# A nanobody against the mRNA interferase YafQ

The target is YafQ, an mRNA interferase from an unclassified Candidatus Kentron bacterium.

Target sequence: MTHLSSRAGNKQIKEHKRFRQDLKRVLSRGYPLGKLKTVVSLLLEAEPLQAAHRDHALKGHYTGARECHIAPDWLLVYRVQDDVLHLLRTGSHADLF

Starting nanobody: DVQLQESGGGLVQAGGSLRLSCAASGSILSFFEVGWWRQAPGKEREFVARIFLYFRTSLADSVKGRFTISIDSAENTLALQMNRLKPEDTAVYYCFASGDRQYWGQGTQVTVSS

In silico complex, binder last:
Amino acid sequence: MTHLSSRAGNKQIKEHKRFRQDLKRVLSRGYPLGKLKTVVSLLLEAEPLQAAHRDHALKGHYTGARECHIAPDWLLVYRVQDDVLHLLRTGSHADLF
Amino acid sequence: DVQLQESGGGLVQAGGSLRLSCAASGSILSFFEVGWWRQAPGKEREFVARIFLYFRTSLADSVKGRFTISIDSAENTLALQMNRLKPEDTAVYYCFASGDRQYWGQGTQVTVSS
């Protein structure tokens, strides 16, 4: 299911269905949502992520997507395309790979 | 378990305003998405407005420019300011919150008379 969001600044957010499912799971584990909000805010403003986020391109079936660390074992998989920030996956390394 | 309670509904003439509130028993900031849906008699529930990750708002096209959604974190409430109301805005308005699962309020009736 795709949500349309109102435009703010330069980009829209599109949270994919699997991302919403992942998010429910990490929240049930008590992951701090504020850290995700901080990273998503930086990505929406196209601001550089800090080194600790270890932002990098992915390959394989995720070609065109990127991965960063919200926290040491909490990943965000995303793609920026046509001024849209696509939120694809989130969770621990074990959840995603 | 989270409880959501709407208030502020009622009868108003076309062109008028109402402000809906939704109180949460747990922290409203623990949800990745909060918002409002509405259901008119004989129709399916339809999206009205939401806030994603505390800051990204979306409104249905039919209410853009008339409705405003906001969070008051100090009061732990979600608000929907509804201006320039039309008879077609008549519906039961439901607060929702998405976290580990989806939570819904009981609904509050808004009736806009012509």
């Amino acid at each position: 299911m795709t949500h349309l969001s109102s435009r703010a600044g330069n980009k829209q957010i599109k949270e994919h269905k699997r991302f919403r499912q992942d998010l429910k799971r990490v929240l049930s584990r008590g992951y701090p949502l504020g850290k995700l909000k901080t990273v998503v805010s930086l990505l929406l403003e196209a601001e550089p992520l800090q080194a600790a986020h270890r932002d990098h391109a992915l390959k394989g079936h995720y070609t065109g997507a990127r991965e960063c660390h919200i926290a040491p074992d909490w990943l965000l998989v995303y793609r920026v395309q046509d001024d849209v920030l696509h939120l694809l996956r989130t969770g621990s390394h074990a959840d995603l790979f | 378990d989270v409880q959501l309670q709407e208030s502020g509904g009622g009868l108003v003439q076309a062109g008028g305003s109402l402000r809906l509130s939704c109180a949460a028993s747990g922290s409203i900031l623990s949800f990745f998405e909060v918002g409002w849906w509405r259901q008119a008699p004989g129709k399916e529930r339809e999206f009205v407005a939401r806030i994603f990750l505390y800051f990204r708002t979306s409104l249905a096209d039919s209410v853009k420019g008339r409705f405003t959604i906001s969070i008051d974190s100090a009061e732990n409430t979600l608000a929907l300011q509804m201006n320039r109301l039309k008879p077609e805005d008549t519906a039961v308005y439901y607060c929702f919150a998405s976290g580990d699962r989806q939570y819904w309020g009981q609904g509050t009736q808004v009736t806009v008379s012509s």

The site combines a helical face (F19, R20, L23, K24, L27, S28, L33, L36, K37, V40, S41, L44) with strand residues Q12, I13, E15 and L87. Numbering runs sequentially along each chain, with no antibody scheme. All structures and binding outcomes here are computer predictions, not measurements. Each round mutates the nanobody and compares it with the parent, the best design so far.

## The helical face

What does F32M+Y54V+S58K do? F32 in CDR1 lies against target R20, L23, K24, L27 and L33; in CDR2, Y54 meets target L33 and K37, and S58 grazes target L4. Predicted affinity is much lower. The nanobody binds in a different pose, with M32 keeping only target L33, V54 moving to target V40 and K58 finding no steady partner. Losing two aromatic rings may have unseated it.

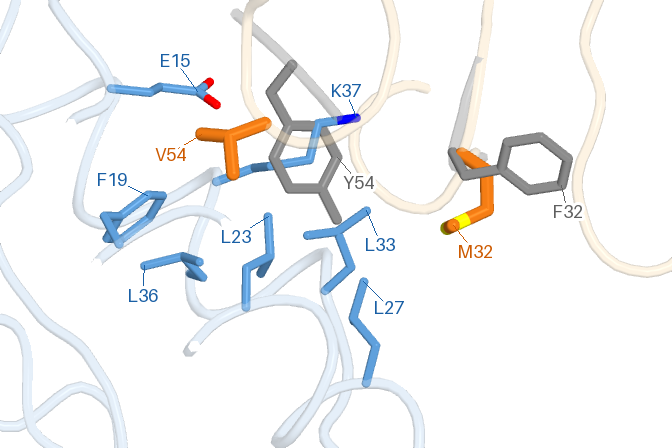
Y54V and F32M near target L23, L27, L33 and K37, with the old binder laid onto the new pose; old side chains are gray, new ones orange and target residues blue. Here and below, any dashes link polar atoms that lie close in one sampled model; a bond that most other predictions lack is treated as absent in the text.

How does E33H+S58T+G99W fare? Binder E33 forms a salt bridge with target R20 while sitting near the like-charged target E15; S58 grazes target L4, and G99 in CDR3 skims target K24 and L27. The result is a large predicted loss. No reliable pose emerges, perhaps because the salt bridge is gone or tryptophan crowds the space a glycine occupied.

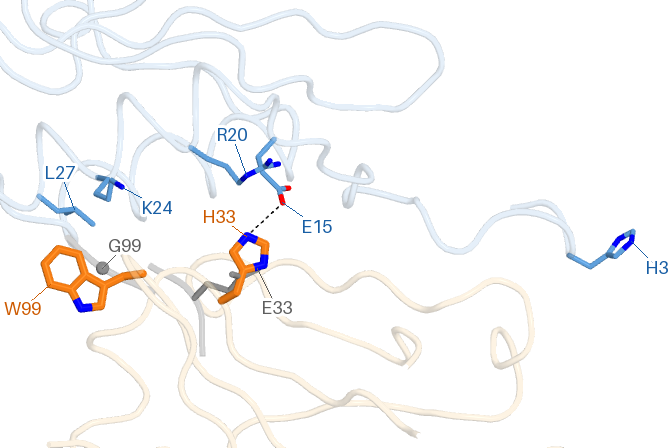
E33H and G99W with target E15, R20, K24 and L27.

Does D100N matter, given that this CDR3 aspartate rests against target S28? Predicted affinity is essentially unchanged, and the parent stays. N100 only brushes target K24, so neither the charge nor the S28 contact seems to contribute much.

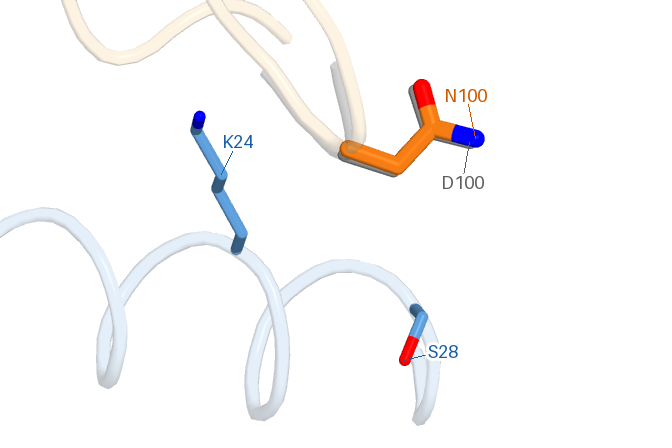
D100N with target K24 and S28.

What about L29I+L53M+Y54T? L29 in CDR1 grazes target L33, L53 in CDR2 nestles among target L33, L36 and V40, and Y54 meets target L33 and K37. Together they are predicted to destabilize the complex severely. The nanobody finds no dependable placement; reshaping neighboring side chains over one hydrophobic patch may spoil the fit.

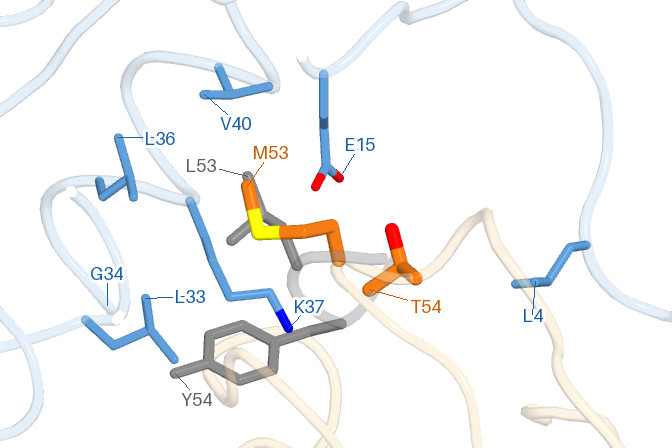
L53M and Y54T with target L33, L36, K37 and V40.

What happens with E33W alone, which gives up both the salt bridge to target R20 and the closeness to target E15? Predicted affinity falls sharply, and the pose becomes uncertain. This time one mutation is responsible. As with histidine earlier, a ring replaces the acid, suggesting that the R20 pairing outweighs any repulsion from E15, or that rings do not fit here.

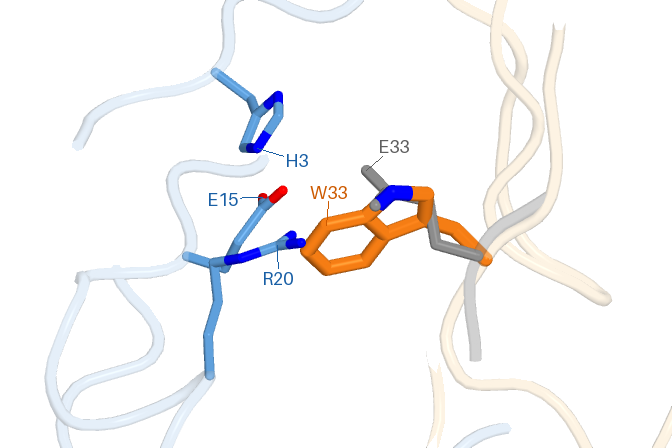
E33W laid onto the parent's pose, with target H3, E15 and R20.

## Around target I13 and K37

Where does L29D+R56Q+G99S lead? L29 lightly touches target L33, and G99 target K24 and L27. R56 in CDR2 hydrogen-bonds to the backbone of target K11 and lies against target I13 and L44. This is a predicted gain, and the variant becomes the parent. D29 makes a backbone hydrogen bond with target K37, Q56 lies against target I13 and bonds to its backbone, and S99 remains a light contact. Binder L53 and Y54 leave target L33. Less positive charge may suit this lysine- and arginine-rich target, though no single mutation can take the credit.

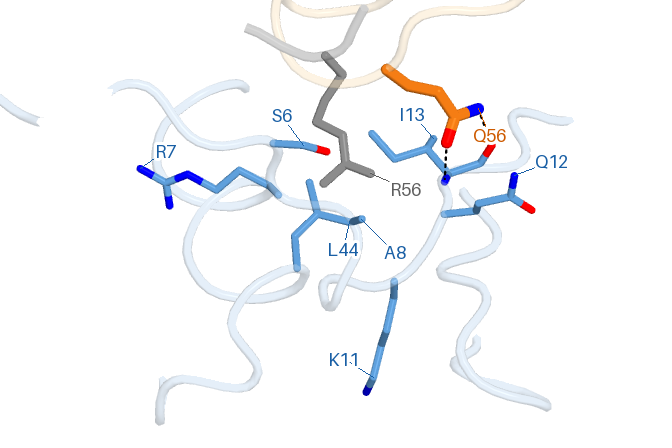
R56Q with target K11, Q12, I13 and L44.

With Y54 now only grazing target K37, what does Y54Q bring? Predicted affinity is higher, and Q54 is carried forward. The glutamine lies along target K37 and hydrogen-bonds to it. Its flexible arm and amide probably engage the lysine better than the loosely placed ring did.

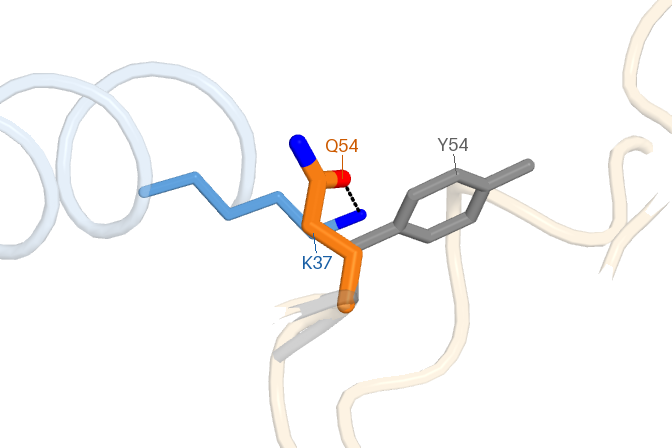
Y54Q with target K37.

Does S98A register, at a CDR3 position with no steady target contact? The prediction stays about level, so the parent is kept. A98 has no steady partner either, which fits the lack of effect.

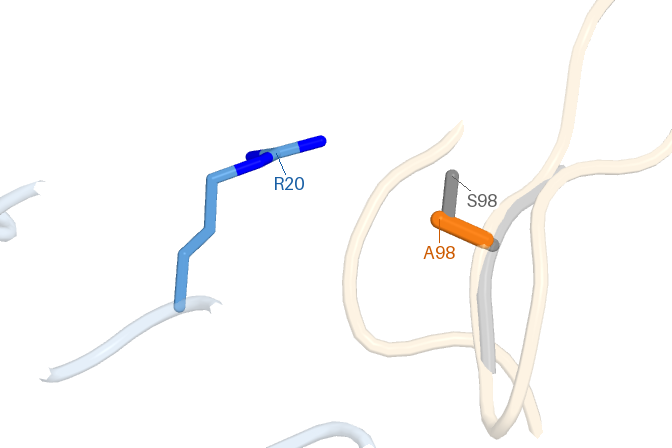
S98A with target R20.

## CDR2 and position 100

How does F52D+L53V+D100E turn out? F52 in CDR2 covers target I13, E15 and L87, L53 meets target L36, K37 and V40, and D100 touches target S28. The predicted loss is large, with no trustworthy pose. An aspartate facing hydrophobic strand residues and a glutamate is a plausible cause, although the shorter valine may contribute.

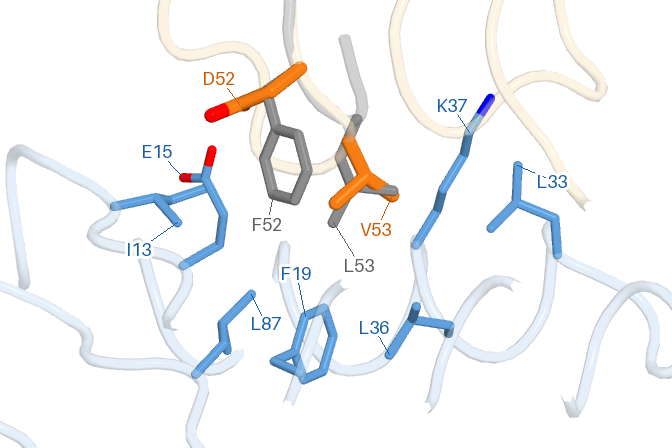
L53V and F52D laid onto the parent's pose, with target I13, E15, L36, K37 and L87.

And D29L+F31E+D100N? D29 has its backbone hydrogen bond with target K37, F31 in CDR1 skims target L33 and K37, and D100 touches target S28. Predicted affinity is lower. L29 keeps the backbone bond, N100 keeps target S28, and E31 still grazes target L33, so the contacts explain little. Since D100N was neutral earlier, suspicion falls on the other two mutations.

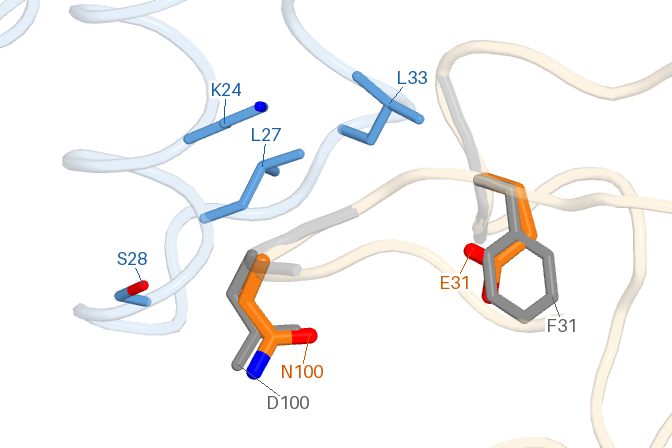
D100N and F31E with target K24, L27, S28 and L33.

What follows from F52L, which puts a leucine where the ring covers target I13, E15 and L87? It is predicted to destabilize the complex greatly. L52 reaches only target I13, and other contacts shift: binder F32 trades target K24 and L27 for F19 and L36, binder L53 regains target L33, and Q54 loses its hydrogen bond. Hydrophobicity alone seems insufficient; the broad ring probably sets how the nanobody sits.

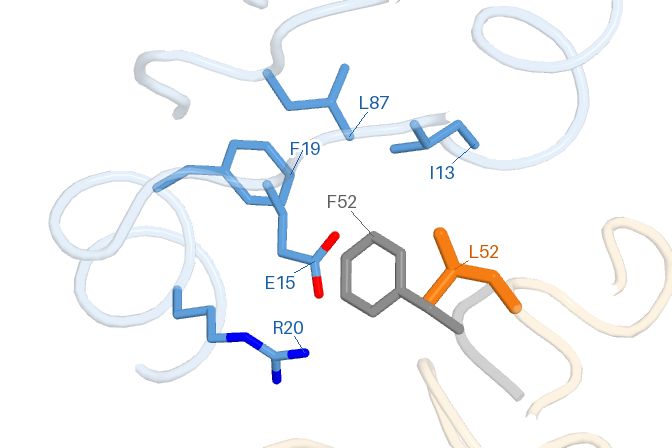
F52L with target I13, E15 and L87.

What comes of L53K+Q56P+D100Y? L53 meets target L36, K37 and V40, Q56 bonds to the backbone of target I13, and D100 touches target S28. Predicted affinity drops steeply, and no pose can be trusted. Lysine would bring positive charge to a greasy patch beside target K37, and proline cannot donate a hydrogen bond; either could be to blame, as could the bulky tyrosine.

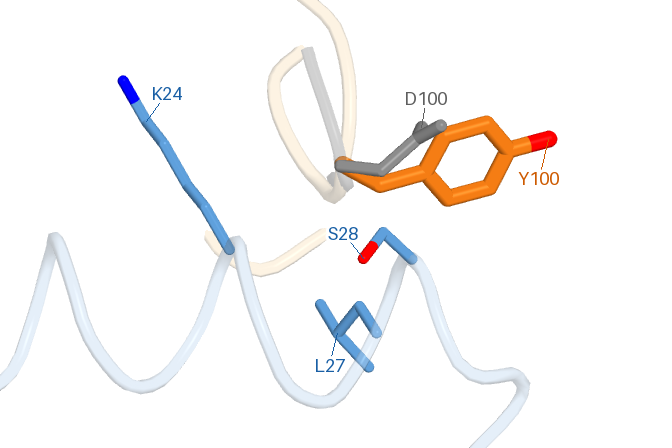
D100Y laid onto the parent's pose, with target K24, L27 and S28.

## CDR1 and its CDR2 neighbors

What is the effect of F31E+F32E+R50Y? F31 skims target L33 and K37, and F32 lies against target L23, K24, L27 and L33. R50 in CDR2 forms a salt bridge with target E15, close to the like-charged target R20. A large predicted loss results, without a settled pose. The mutations put charge against leucines and remove a salt bridge, both likely costs.

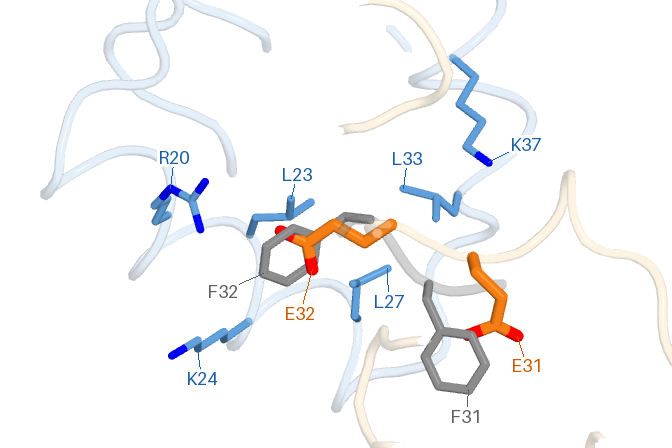
F32E and F31E with target L23, K24, L27, L33 and K37.

How about F32M+Q54D+F55Q? F32 covers the same leucine patch, Q54 hydrogen-bonds to target K37, and F55 in CDR2 spans target I13, K37, V40, S41 and L44. Predicted affinity is far lower. D54 gains a salt bridge with target K37, but M32 loses target L33 and Q55 retains only target L44. The new ion pair apparently cannot make up for the lost hydrophobic contact.

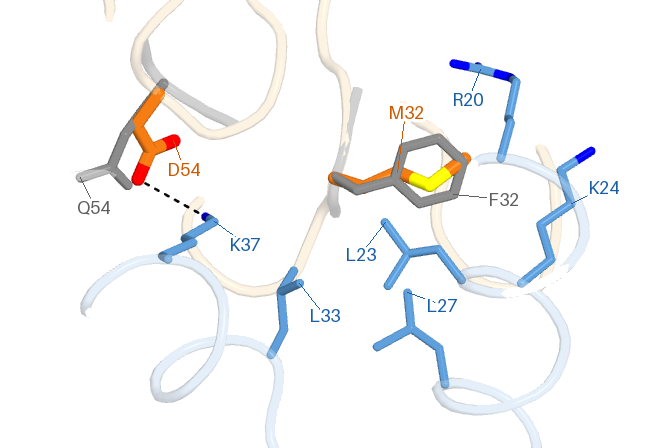
F32M and Q54D with target L23, K24, L27, L33 and K37.

What does F32Y+R50M+Q56N change, with F32 on the target's leucines, R50 paired with target E15 and Q56 bonded to target I13? The combination is predicted to destabilize the complex strongly. Y32 and N56 keep their predecessors' contacts and binder F52 adds target L23, but M50 only grazes target E15 and R20. The missing salt bridge is the leading suspect, though burying a tyrosine hydroxyl could also be costly.

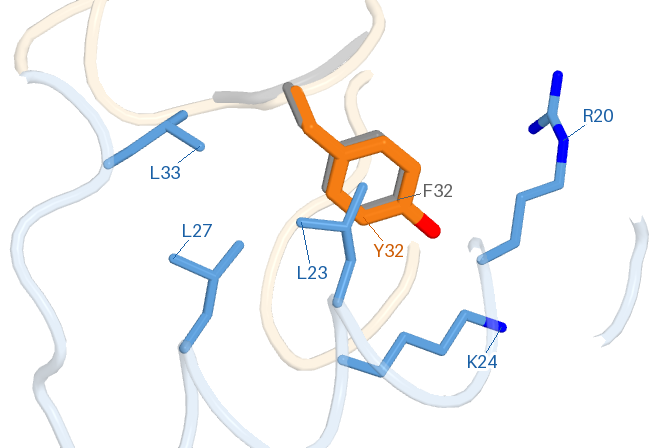
F32Y with target R20, L23, K24, L27 and L33.

## Position 55 and CDR3

Which way does F55L+S98A+Q102D go? F55 spans target I13, K37, V40, S41 and L44, while S98 and Q102 in CDR3 have no steady partners. It is predicted to stabilize the complex and becomes the parent. D102 forms a salt bridge with target K24, L55 keeps target I13, V40 and S41, and A98 brushes target R20. Binder L53 loses target L36, and Q54 no longer lies along target K37. The new salt bridge is a plausible source of the gain, though it is not tested alone.

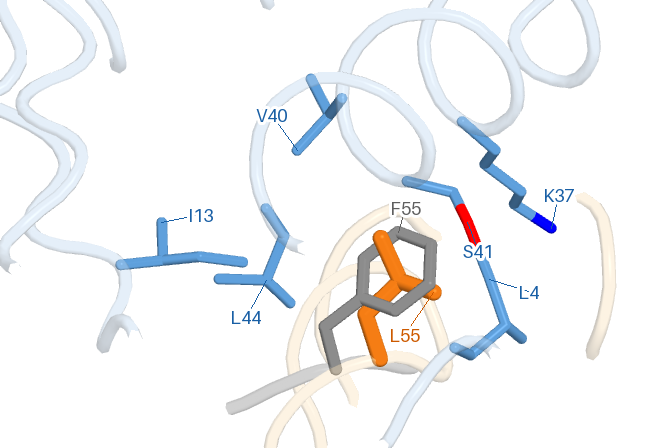
F55L with target I13, K37, V40, S41 and L44.

Does S99N make a difference, where serine only skims target K24 and L27? Predicted affinity holds about steady, and the parent remains. N99 touches the same residues just as lightly. Binder L53 regains target L36 and D100 picks up target L27, with no evident benefit.

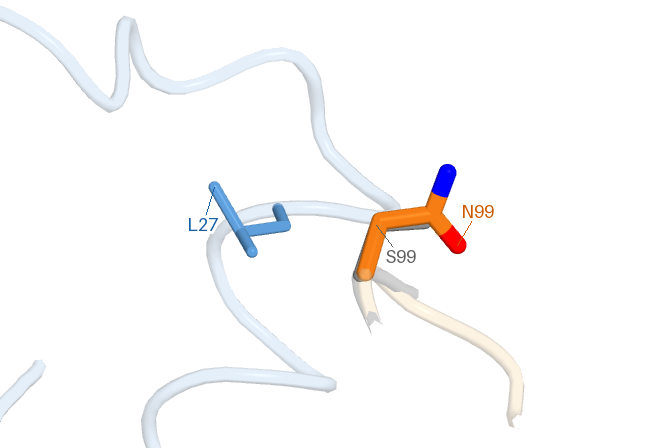
S99N with target L27.

## The whole interface

The best design carries L29D+Y54Q+F55L+R56Q+S98A+G99S+Q102D. Its predicted affinity is far higher than the starting nanobody's, and its interface is modelled with confidence.

Final nanobody: DVQLQESGGGLVQAGGSLRLSCAASGSIDSFFEVGWWRQAPGKEREFVARIFLQLQTSLADSVKGRFTISIDSAENTLALQMNRLKPEDTAVYYCFAASDRDYWGQGTQVTVSS

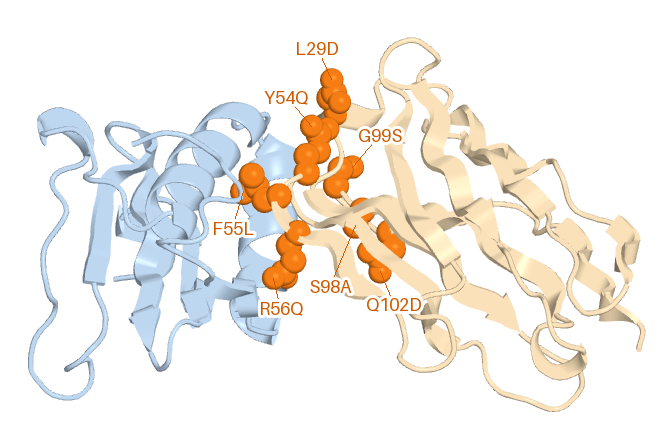
The final complex, with the target pale blue, the binder pale orange and the side chains that differ from the start as orange spheres.

The predictions favor phenylalanine at binder position 52, over target I13, E15 and L87, and at 32, over target L23, L27 and L33. They also favor keeping binder E33 paired with target R20, and binder R50 with target E15. Single mutations support F52 and E33; the case for F32 and R50 rests on combinations. Leucines at binder 53 and 55 suit the surface around target V40.

Around these, the predictions favor polar or acidic side chains: Q56 at the backbone of target I13, D102 opposite target K24, and D29 and Q54 near target K37, although Q54 is not a main contact in the final model. Binder positions 98 to 100 tolerate small, similar substitutions. What they disfavor is shrinking the ring at 52, putting a ring at 33, placing charge on the hydrophobic patches, and giving up hydrophobic contact to gain a salt bridge.